# Mutations in a minibinder against a bacterial HTH arsR-type domain-containing protein

Target sequence: MQVSTCLSSGVADVFHALDDATRRAILDELTDRDGQTLFEICGRLTTRQGLSLTRQAISQHLAVLEAAGLVHTERRGRAKFHYFDPAPLAEIARRWPAPRKA

Starting binder sequence: DEFEEELEGMTKEDFIRQLAEFPGMEEGHPRMFREYMEEAARAFGFKSEEELREFVKRSLREVIEELERRGDEEAARRLREFLARL

The two are predicted to dock like this:
């Protein structure tokens, strides 16, 4: 029953998390404004990017991003806010750094 | 379900401010917008979605008037279109 070994086993599955246009769109919106509720994210995806996904689908995408360390959440009162965490991307950049000189 | 948590932590004023940021949501994703309005009516204790809708209409008219006083005609126009569809 171990056929899904390519599923994330931690932060190292950033590549899987980024391999989806909707998840990249979510990160774009969080880069534009950090700290958003689920409704705000859904609203931006619908009105700014023309994506009409269910809230369950968007919530699932957020869970994948969170498991990869690209999103974290914080509660303010009872509302949950989503934040972009670029740390995993910085690690990718260190793995294959740009040439120092042209 | 996830909307209910957000709405429980929100004032009616915060709710209106959030709605005013997304004119066009009612057309772009009508099912999600309806779900959000239904959950909001419950979270804020309105007797019906119709009662909530009337509250939203009144509140948005105030936002529109403020936008017009500040000269933000494009934002005001977008909210008038939104208001007309409620």
């Amino acid at each position: 029953m171990q056929v899904s070994t390519c599923l994330s086993s931690g932060v190292a599955d950033v590549f899987h998390a980024l391999d989806d246009a909707t998840r990249r769109a979510i990160l774009d919106e969080l880069t534009d404004r950090d700290g958003q509720t689920l409704f705000e994210i859904c609203g931006r995806l619908t009105t700014r990017q023309g994506l009409s996904l269910t809230r369950q689908a968007i919530s699932q995408h957020l869970a994948v991003l969170e498991a990869a360390g690209l999103v974290h959440t914080e509660r303010r009162g009872r509302a949950k806010f989503h934040y972009f965490d670029p740390a995993p991307l910085a690690e990718i950049a260190r793995r294959w750094p740009a040439p120092r000189k042209a | 379900d996830e909307f209910e948590e957000e709405l429980e932590g929100m004032t009616k004023e915060d709710f209106i401010r959030q709605l005013a940021e997304f004119p066009g949501m009612e057309e772009g994703h009508p099912r999600m917008f309806r779900e959000y309005m239904e959950e909001a009516a419950r979270a804020f204790g309105f007797k019906s979605e119709e009662e909530l809708r009337e509250f939203v209409k009144r509140s948005l008219r105030e936002v529109i008037e403020e936008l017009e006083r500040r000269g933000d005609e494009e934002a005001a126009r977008r909210l008038r279109e939104f208001l007309a569809r409620l």

All structures and changes in binding described here are computed predictions, not measurements.

## The binder's N-terminal region

In design 1, the binder mutation D1N is predicted to favor binding to the target. Asp1 only grazes the target's Arg55, whereas Asn1 rests against it. The salt bridge to that arginine from the binder's Glu39 also gives way to one from its Glu2. Removing a negative charge beside Glu2 may encourage this exchange. The D1N variant becomes the parent, the design on which further mutations are made.

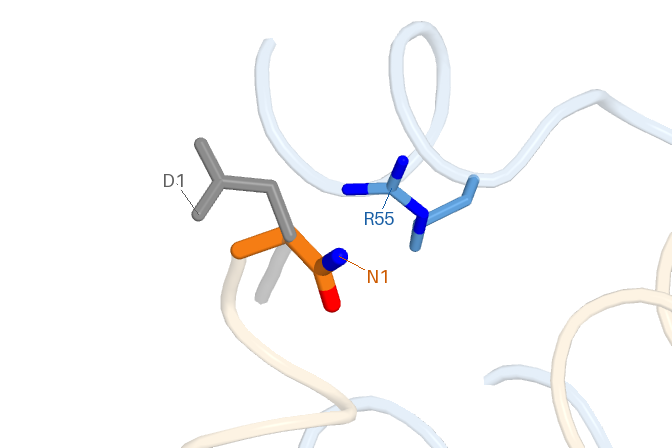
D1N beside the target's Arg55, with the old side chain in gray, the new one in orange and target residues in blue. Throughout, dashed lines are the polar contacts of just the one model drawn; the discussion ignores those that don't recur across predictions.

The predicted interaction suffers greatly in design 2, the F3Y variant. Phe3, in the binder's first helix, lies against the target's Leu38, Phe39 and Arg55, but with tyrosine there the complex cannot be modelled reliably. The added hydroxyl may lack room or a polar partner on this largely hydrophobic patch. The parent keeps Phe3.

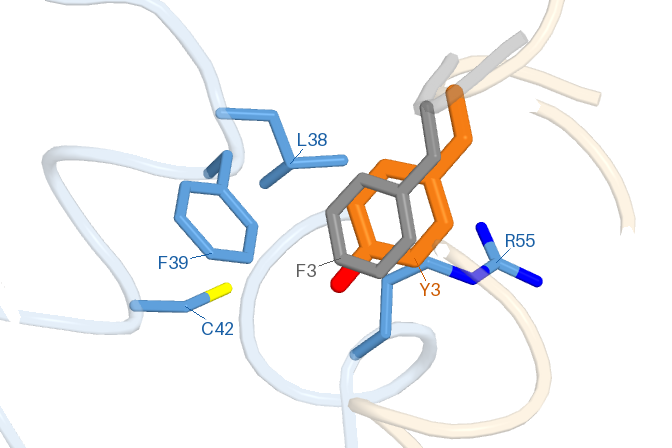
F3Y with the target's Leu38, Phe39, Cys42 and Arg55.

In design 3, E5D makes for a better predicted binder. Glu5, also in the first helix, forms a salt bridge with the target's Arg75 and touches its Arg78. The shorter Asp5 keeps that contact and moves its salt bridge to Arg78, while the binder's Met25 loses touch with the target's Cys42. Either acid suits these basic neighbors, and the contacts do not clearly explain the gain. The parent is now D1N/E5D.

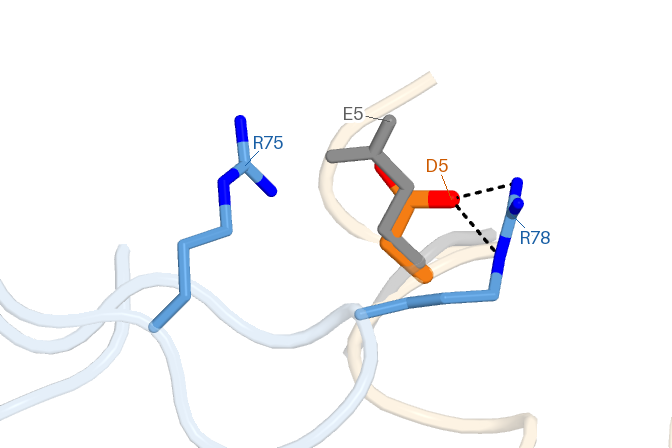
E5D with the target's Arg75 and Arg78.

## Around the target's Phe39

It seems that F22S, placed in the parent as design 4, is highly unfavorable to predicted binding. From a binder loop, Phe22 spreads across the target's Phe39, Glu40, Gly43 and Arg44. Glycine has no side chain, so it leaves space on the target helix for a broad ring. A small, polar serine presumably cannot fill that space, and the variant has no dependable docking arrangement. It is set aside.

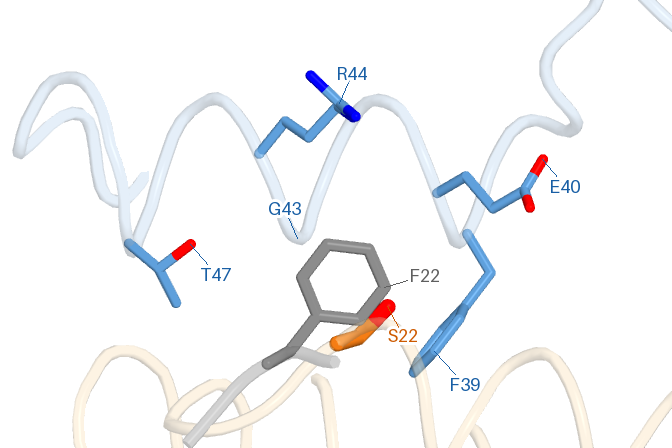
F22S with the target's Phe39, Glu40, Gly43, Arg44 and Thr47.

For design 5, L19F, the binding outlook is likely very negative. Leu19, in the binder's second helix, makes only glancing contact with the target's Phe39, yet with phenylalanine the binder's placement becomes uncertain. So slight a contact explains little, although the larger ring might crowd the binder's own core or neighboring interface residues. Leu19 stays.

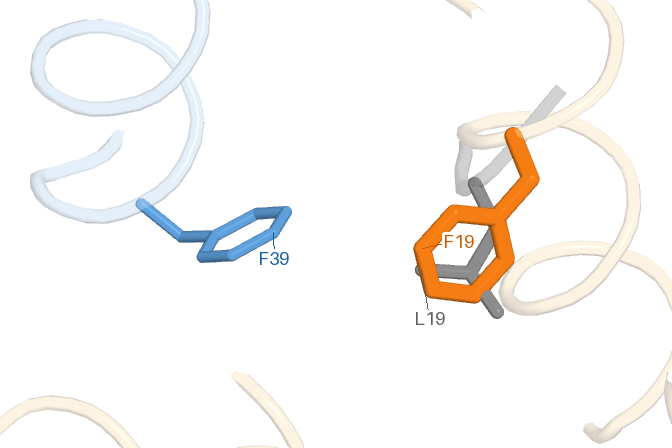
L19F, superimposed on the parent's pose, near the target's Phe39.

In design 6, F3V within the binder's first helix is predicted to strongly disfavor binding. No reliable complex emerges. Valine is hydrophobic, but it is probably too short to span the target's Leu38, Phe39 and Arg55 as Phe3 does, and its branched shape is less suited to a helix. The mutation is dropped.

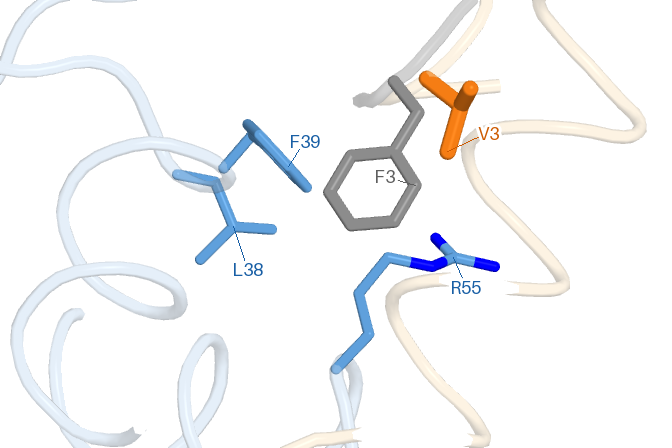
F3V, superimposed on the parent's pose, with the target's Leu38, Phe39 and Arg55.

## The binder's central loop and the first and third helices

The modelled interaction between the target and design 7, the H29Y variant, suffers badly. The binder's loop residue His29 touches the target's Thr46, Ser52 and Leu53 and hydrogen-bonds to the Leu53 backbone. Tyr29 retains all this and adds contact and a backbone hydrogen bond with the target's Leu51. Elsewhere, the binder's Met25 regains the target's Cys42, but Asn1 parts from the target's Arg55 and Met32 from its Thr54. The larger ring may shift the binder at a cost that outweighs the local gains. The parent is unchanged.

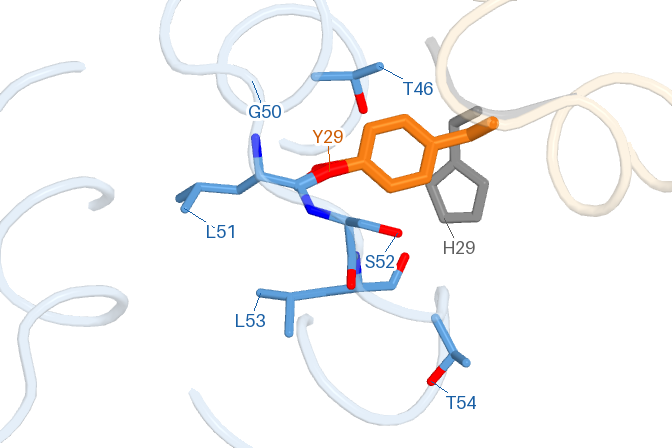
H29Y with the target's Thr46 and the stretch from Gly50 to Thr54.

In design 8, M25H makes for a much worse predicted binder. Met25, in the same binder loop, lies over the target's Gly43 and Thr46, and the histidine variant cannot be placed with confidence. A flexible, nonpolar chain can likely follow this helix surface better than a rigid, polar ring. Met25 is retained.

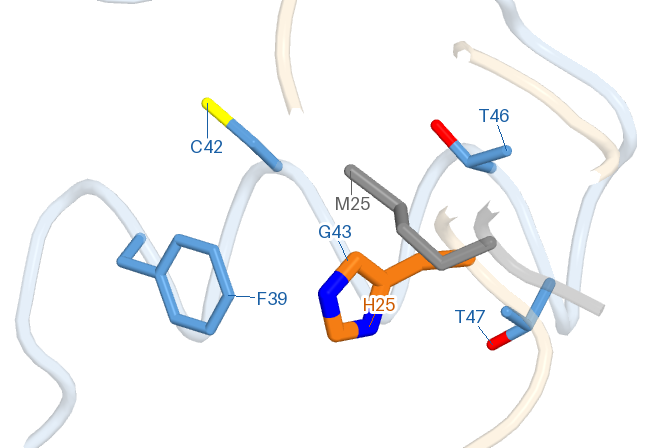
M25H with the target's Phe39, Cys42, Gly43, Thr46 and Thr47.

E6D, placed in the parent as design 9, appears highly unfavorable to predicted binding. Both Glu6 and Asp6, in the binder's first helix, touch the target's Thr37 and Leu38 and hydrogen-bond to the backbone of its Leu38 and Phe39. The differences lie elsewhere: the binder's Asn1 leaves the target's Arg55, Asp5 trades the target's Arg78 for Arg75, and Met25 picks up the target's Cys42. One interpretation is that the shorter acid reaches the same backbone groups only by pulling its helix out of position. The mutation is not kept.

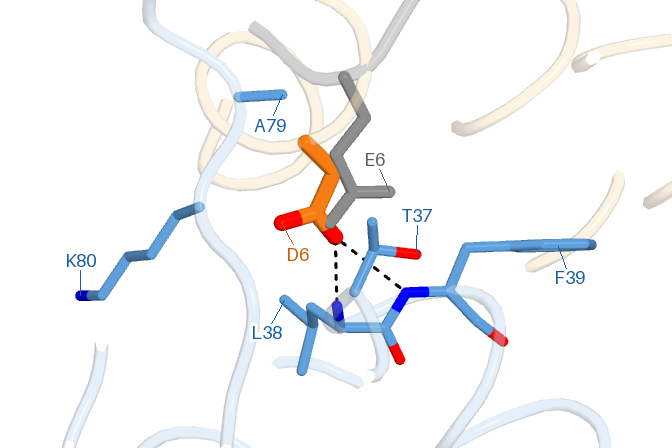
E6D with the target's Thr37, Leu38, Phe39, Ala79 and Lys80.

Design 10, F3M, has a very poor predicted binding outlook. The contacts of the binder's Phe3 with the target's Leu38, Phe39 and Arg55 give way to an uncertain complex. Since tyrosine, valine and methionine all fare badly, the site appears to need a flat, nonpolar ring of phenylalanine's size. Phe3 again stays.

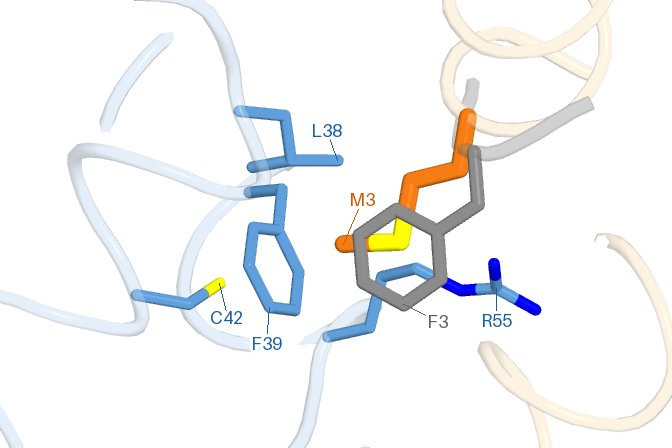
F3M with the target's Leu38, Phe39, Cys42 and Arg55.

In design 11, E35G within the binder's third helix is expected to strongly disfavor binding. Glu35 forms a salt bridge with the target's Arg55, and the glycine variant yields no trustworthy bound structure. Glycine both removes the charge and tends to destabilize helices, and this design cannot separate the two effects. The parent keeps Glu35.

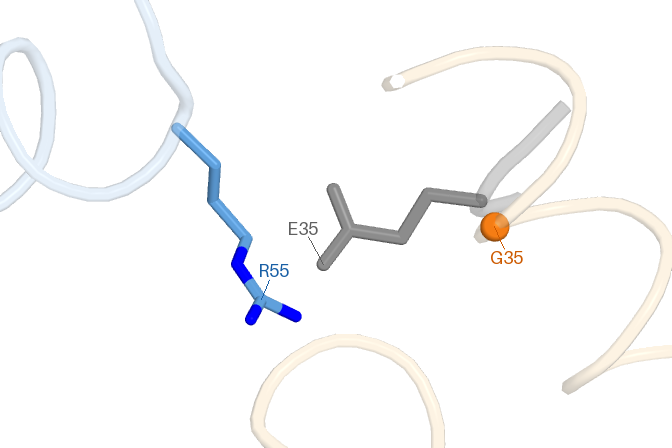
E35G beside the target's Arg55.

## Along the target helix from Leu38 to Thr47

The predicted interaction benefits in design 12, the Q18L variant. Gln18, in the binder's second helix, touches the target's Phe39, and Leu18 contacts both Phe39 and the adjacent Glu40. A nonpolar side chain plausibly makes a better partner for the aromatic ring and for the aliphatic part of the glutamate. The parent becomes D1N/E5D/Q18L.

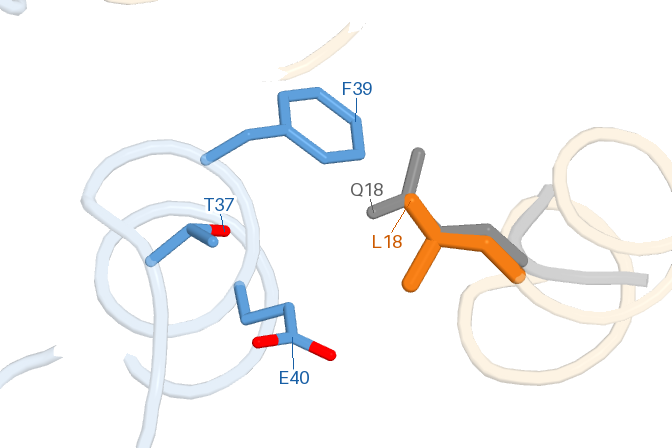
Q18L with the target's Thr37, Phe39 and Glu40.

In design 13, H29N makes for a better binder in the prediction. Like His29, Asn29 touches the target's Thr46 and Ser52 and hydrogen-bonds to its Leu53 backbone, but it also forms hydrogen bonds with Thr46 and Ser52. In addition, the binder's Met25 meets the target's Cys42, and Glu35 settles against the target's Arg55. The compact amide seems to satisfy these polar groups without the bulk of tyrosine. The parent becomes D1N/E5D/Q18L/H29N.

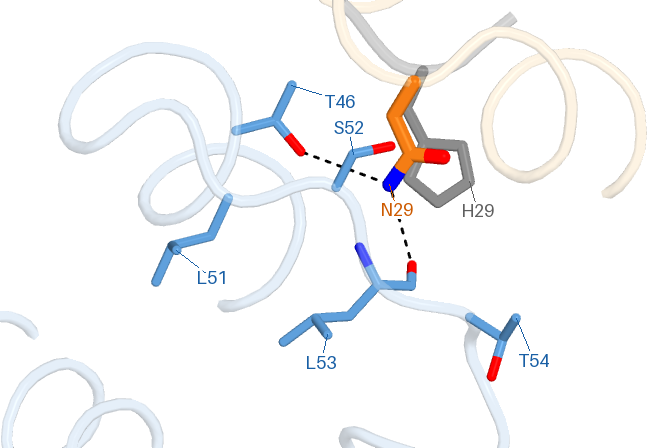
H29N with the target's Thr46, Leu51, Ser52, Leu53 and Thr54.

When placed in this parent, P23F (design 14) seems very unfavorable to predicted binding. The binder's Pro23 merely brushes the target's Thr47, yet the variant has no well-defined position on the target. Proline may matter mainly by shaping the loop that presents the binder's Phe22 and Met25, although the bulk of the new ring could also be responsible. Pro23 remains.

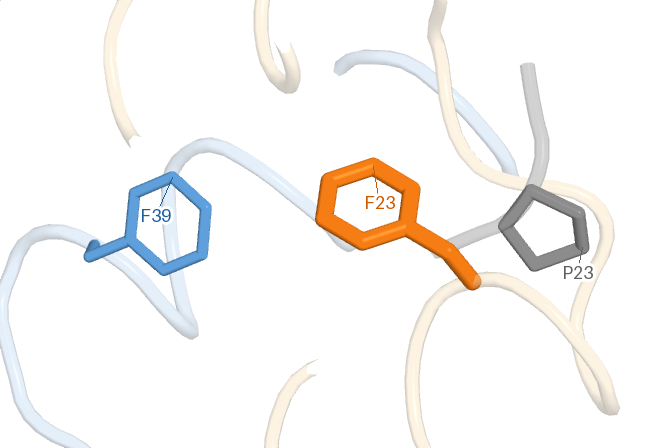
P23F, superimposed on the parent's pose, shown with the target's Phe39.

The binding outlook for design 15, Y36M, is likely very negative. Tyr36, in the binder's third helix, contacts the target's Phe39, as does Met36, but the surroundings rearrange. The binder's Glu2 gives up the target's Arg55 and Ser59 for a salt bridge with its Lys80, and Leu18 loses the target's Glu40. Meanwhile, the binder's Asn1 and Glu6 gain hydrogen bonds to the target's Arg55 and Thr37, respectively. The aromatic ring may brace the interface in a way that flexible methionine cannot. The mutation is discarded.

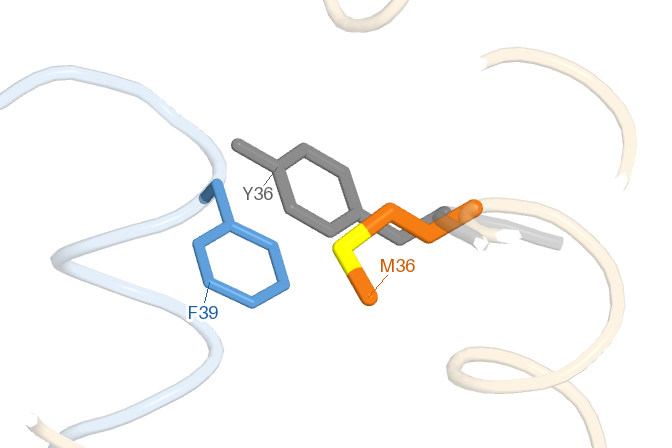
Y36M beside the target's Phe39.

In design 16, M32Y within the third helix is predicted to disfavor binding. The binder's Met32 sits against the target's Cys42, Thr54 and Arg55. Tyr32 keeps these contacts, reaches the target's Phe39 and hydrogen-bonds to its Leu38 backbone, and the binder's Asn1 gains a hydrogen bond to Arg55. However, the binder's Phe3 loses Phe39, Asn29 loses its hydrogen bond to the target's Ser52, and Glu35 no longer lies closely against Arg55. Tyrosine thus appears to win its contacts at its neighbors' expense, and Met32 is kept.

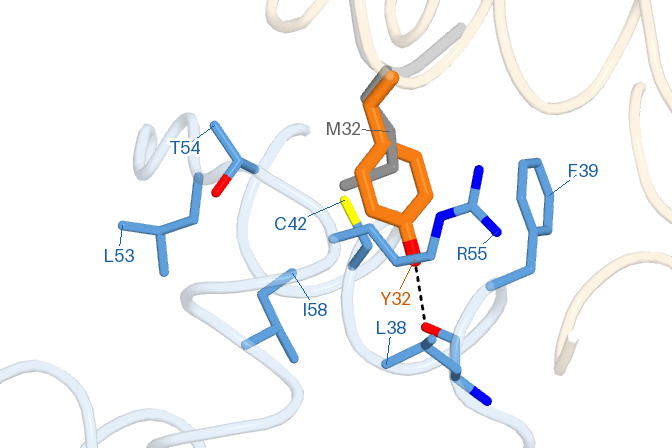
M32Y with the target's Leu38, Phe39, Cys42, Leu53, Thr54, Arg55 and Ile58.

## The polar rim

The predicted interaction is essentially unaffected in design 17, the E21D variant. Glu21, in the binder's second helix, forms a salt bridge with the target's Arg33 but also lies near the like charge of its Glu40. Asp21 makes no persistent target contact, so the lost attraction and the relieved repulsion may roughly cancel. The binder's Asn29 also loses its hydrogen bond to the target's Ser52. The parent keeps Glu21.

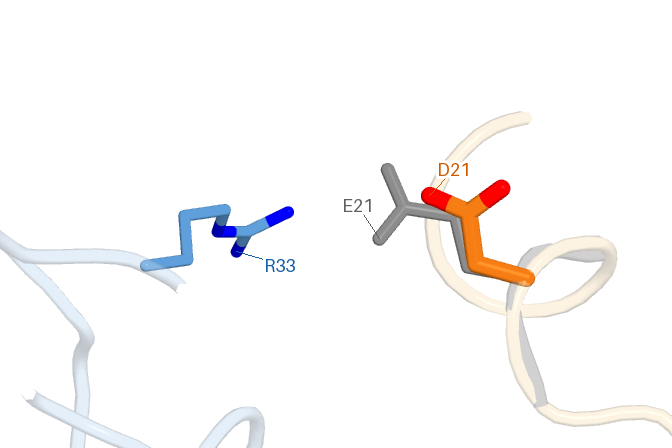
E21D with the target's Arg33.

In design 18, the reversion D5E makes for a roughly unchanged predicted binder. The binder's Asp5 touches and forms a salt bridge with the target's Arg78, while Glu5 does the same and also pairs with the target's Arg75. The extra bridge brings no evident gain, and the advantage of aspartate in design 3 seems to depend on the rest of the sequence. Asp5 stays in the parent.

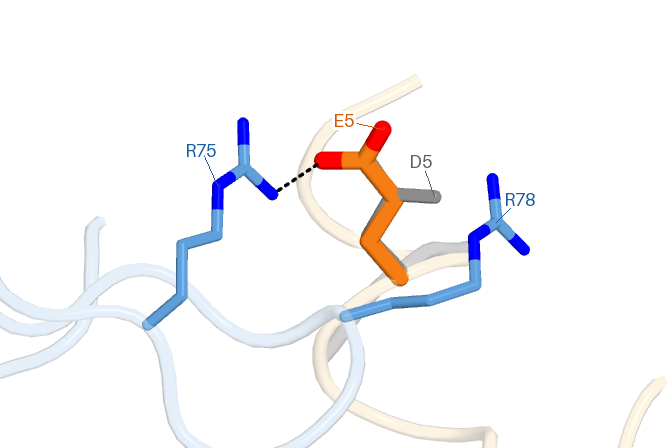
D5E with the target's Arg75 and Arg78.

N29I, placed in the parent as design 19, appears highly unfavorable to predicted binding. Isoleucine's side chain cannot replace the hydrogen bonds that the binder's Asn29 makes with the target's Thr46, Ser52 and Leu53 backbone, which may be why no reliable complex is obtained. The mutation is not adopted.

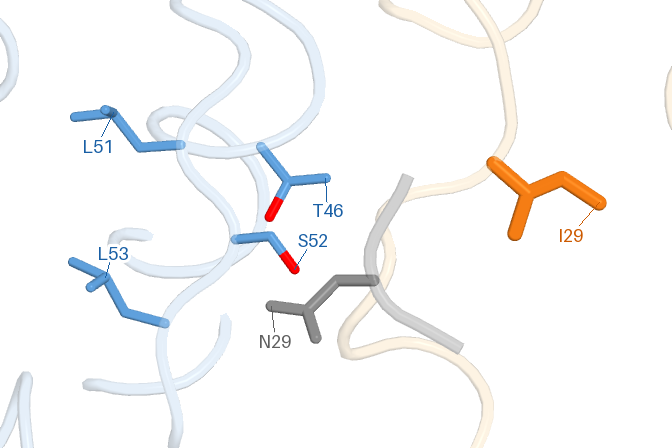
N29I, superimposed on the parent's pose, with the target's Thr46, Leu51, Ser52 and Leu53.

## The interface as a whole

The best design overall is design 13, D1N/E5D/Q18L/H29N. It is predicted to bind far better than the starting binder, and its interface is modelled with confidence.

Final binder sequence: NEFEDELEGMTKEDFIRLLAEFPGMEEGNPRMFREYMEEAARAFGFKSEEELREFVKRSLREVIEELERRGDEEAARRLREFLARL

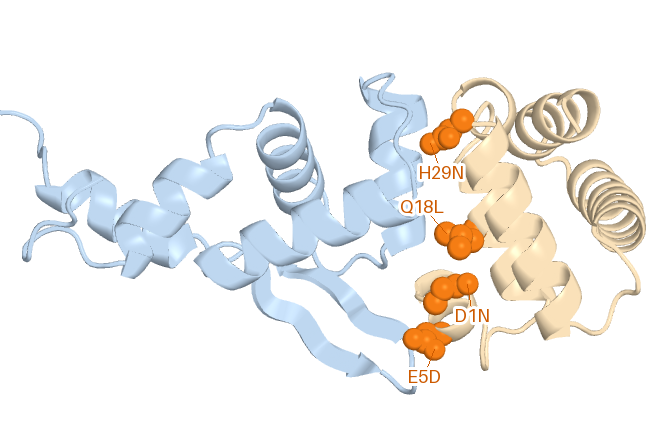
The final complex, with the target in pale blue, the binder in pale orange and the side chains that differ from the start as orange spheres.

The predictions favor a closely fitted, largely nonpolar surface around the target's Phe39 and along its helix. On the binder, this means phenylalanine at positions 3 and 22, leucine at 18, tyrosine at 36 and flexible methionines at 25 and 32. Leu19 and Pro23 are best left in place despite their minimal contact with the target.

Around this center, the predictions favor a small amide at binder position 29 for the target's Thr46, Ser52 and Leu53 backbone, and the full length of Glu6 for the backbone of the target's Leu38 and Phe39. The target's Arg55 is well served by the binder's Glu35 and Glu2, with a neutral asparagine at position 1. Binder positions 5 and 21, which face arginines on the rim, accept either acid in the final background.

The changes to avoid are shrinking or reshaping the binder's aromatic contacts, shortening Glu6, placing glycine at 35 or a nonpolar side chain at 29, and introducing bulky or rigid rings at 19, 23, 25, 29 or 32. An added contact does not by itself improve predicted binding, particularly when existing ones are lost along with it.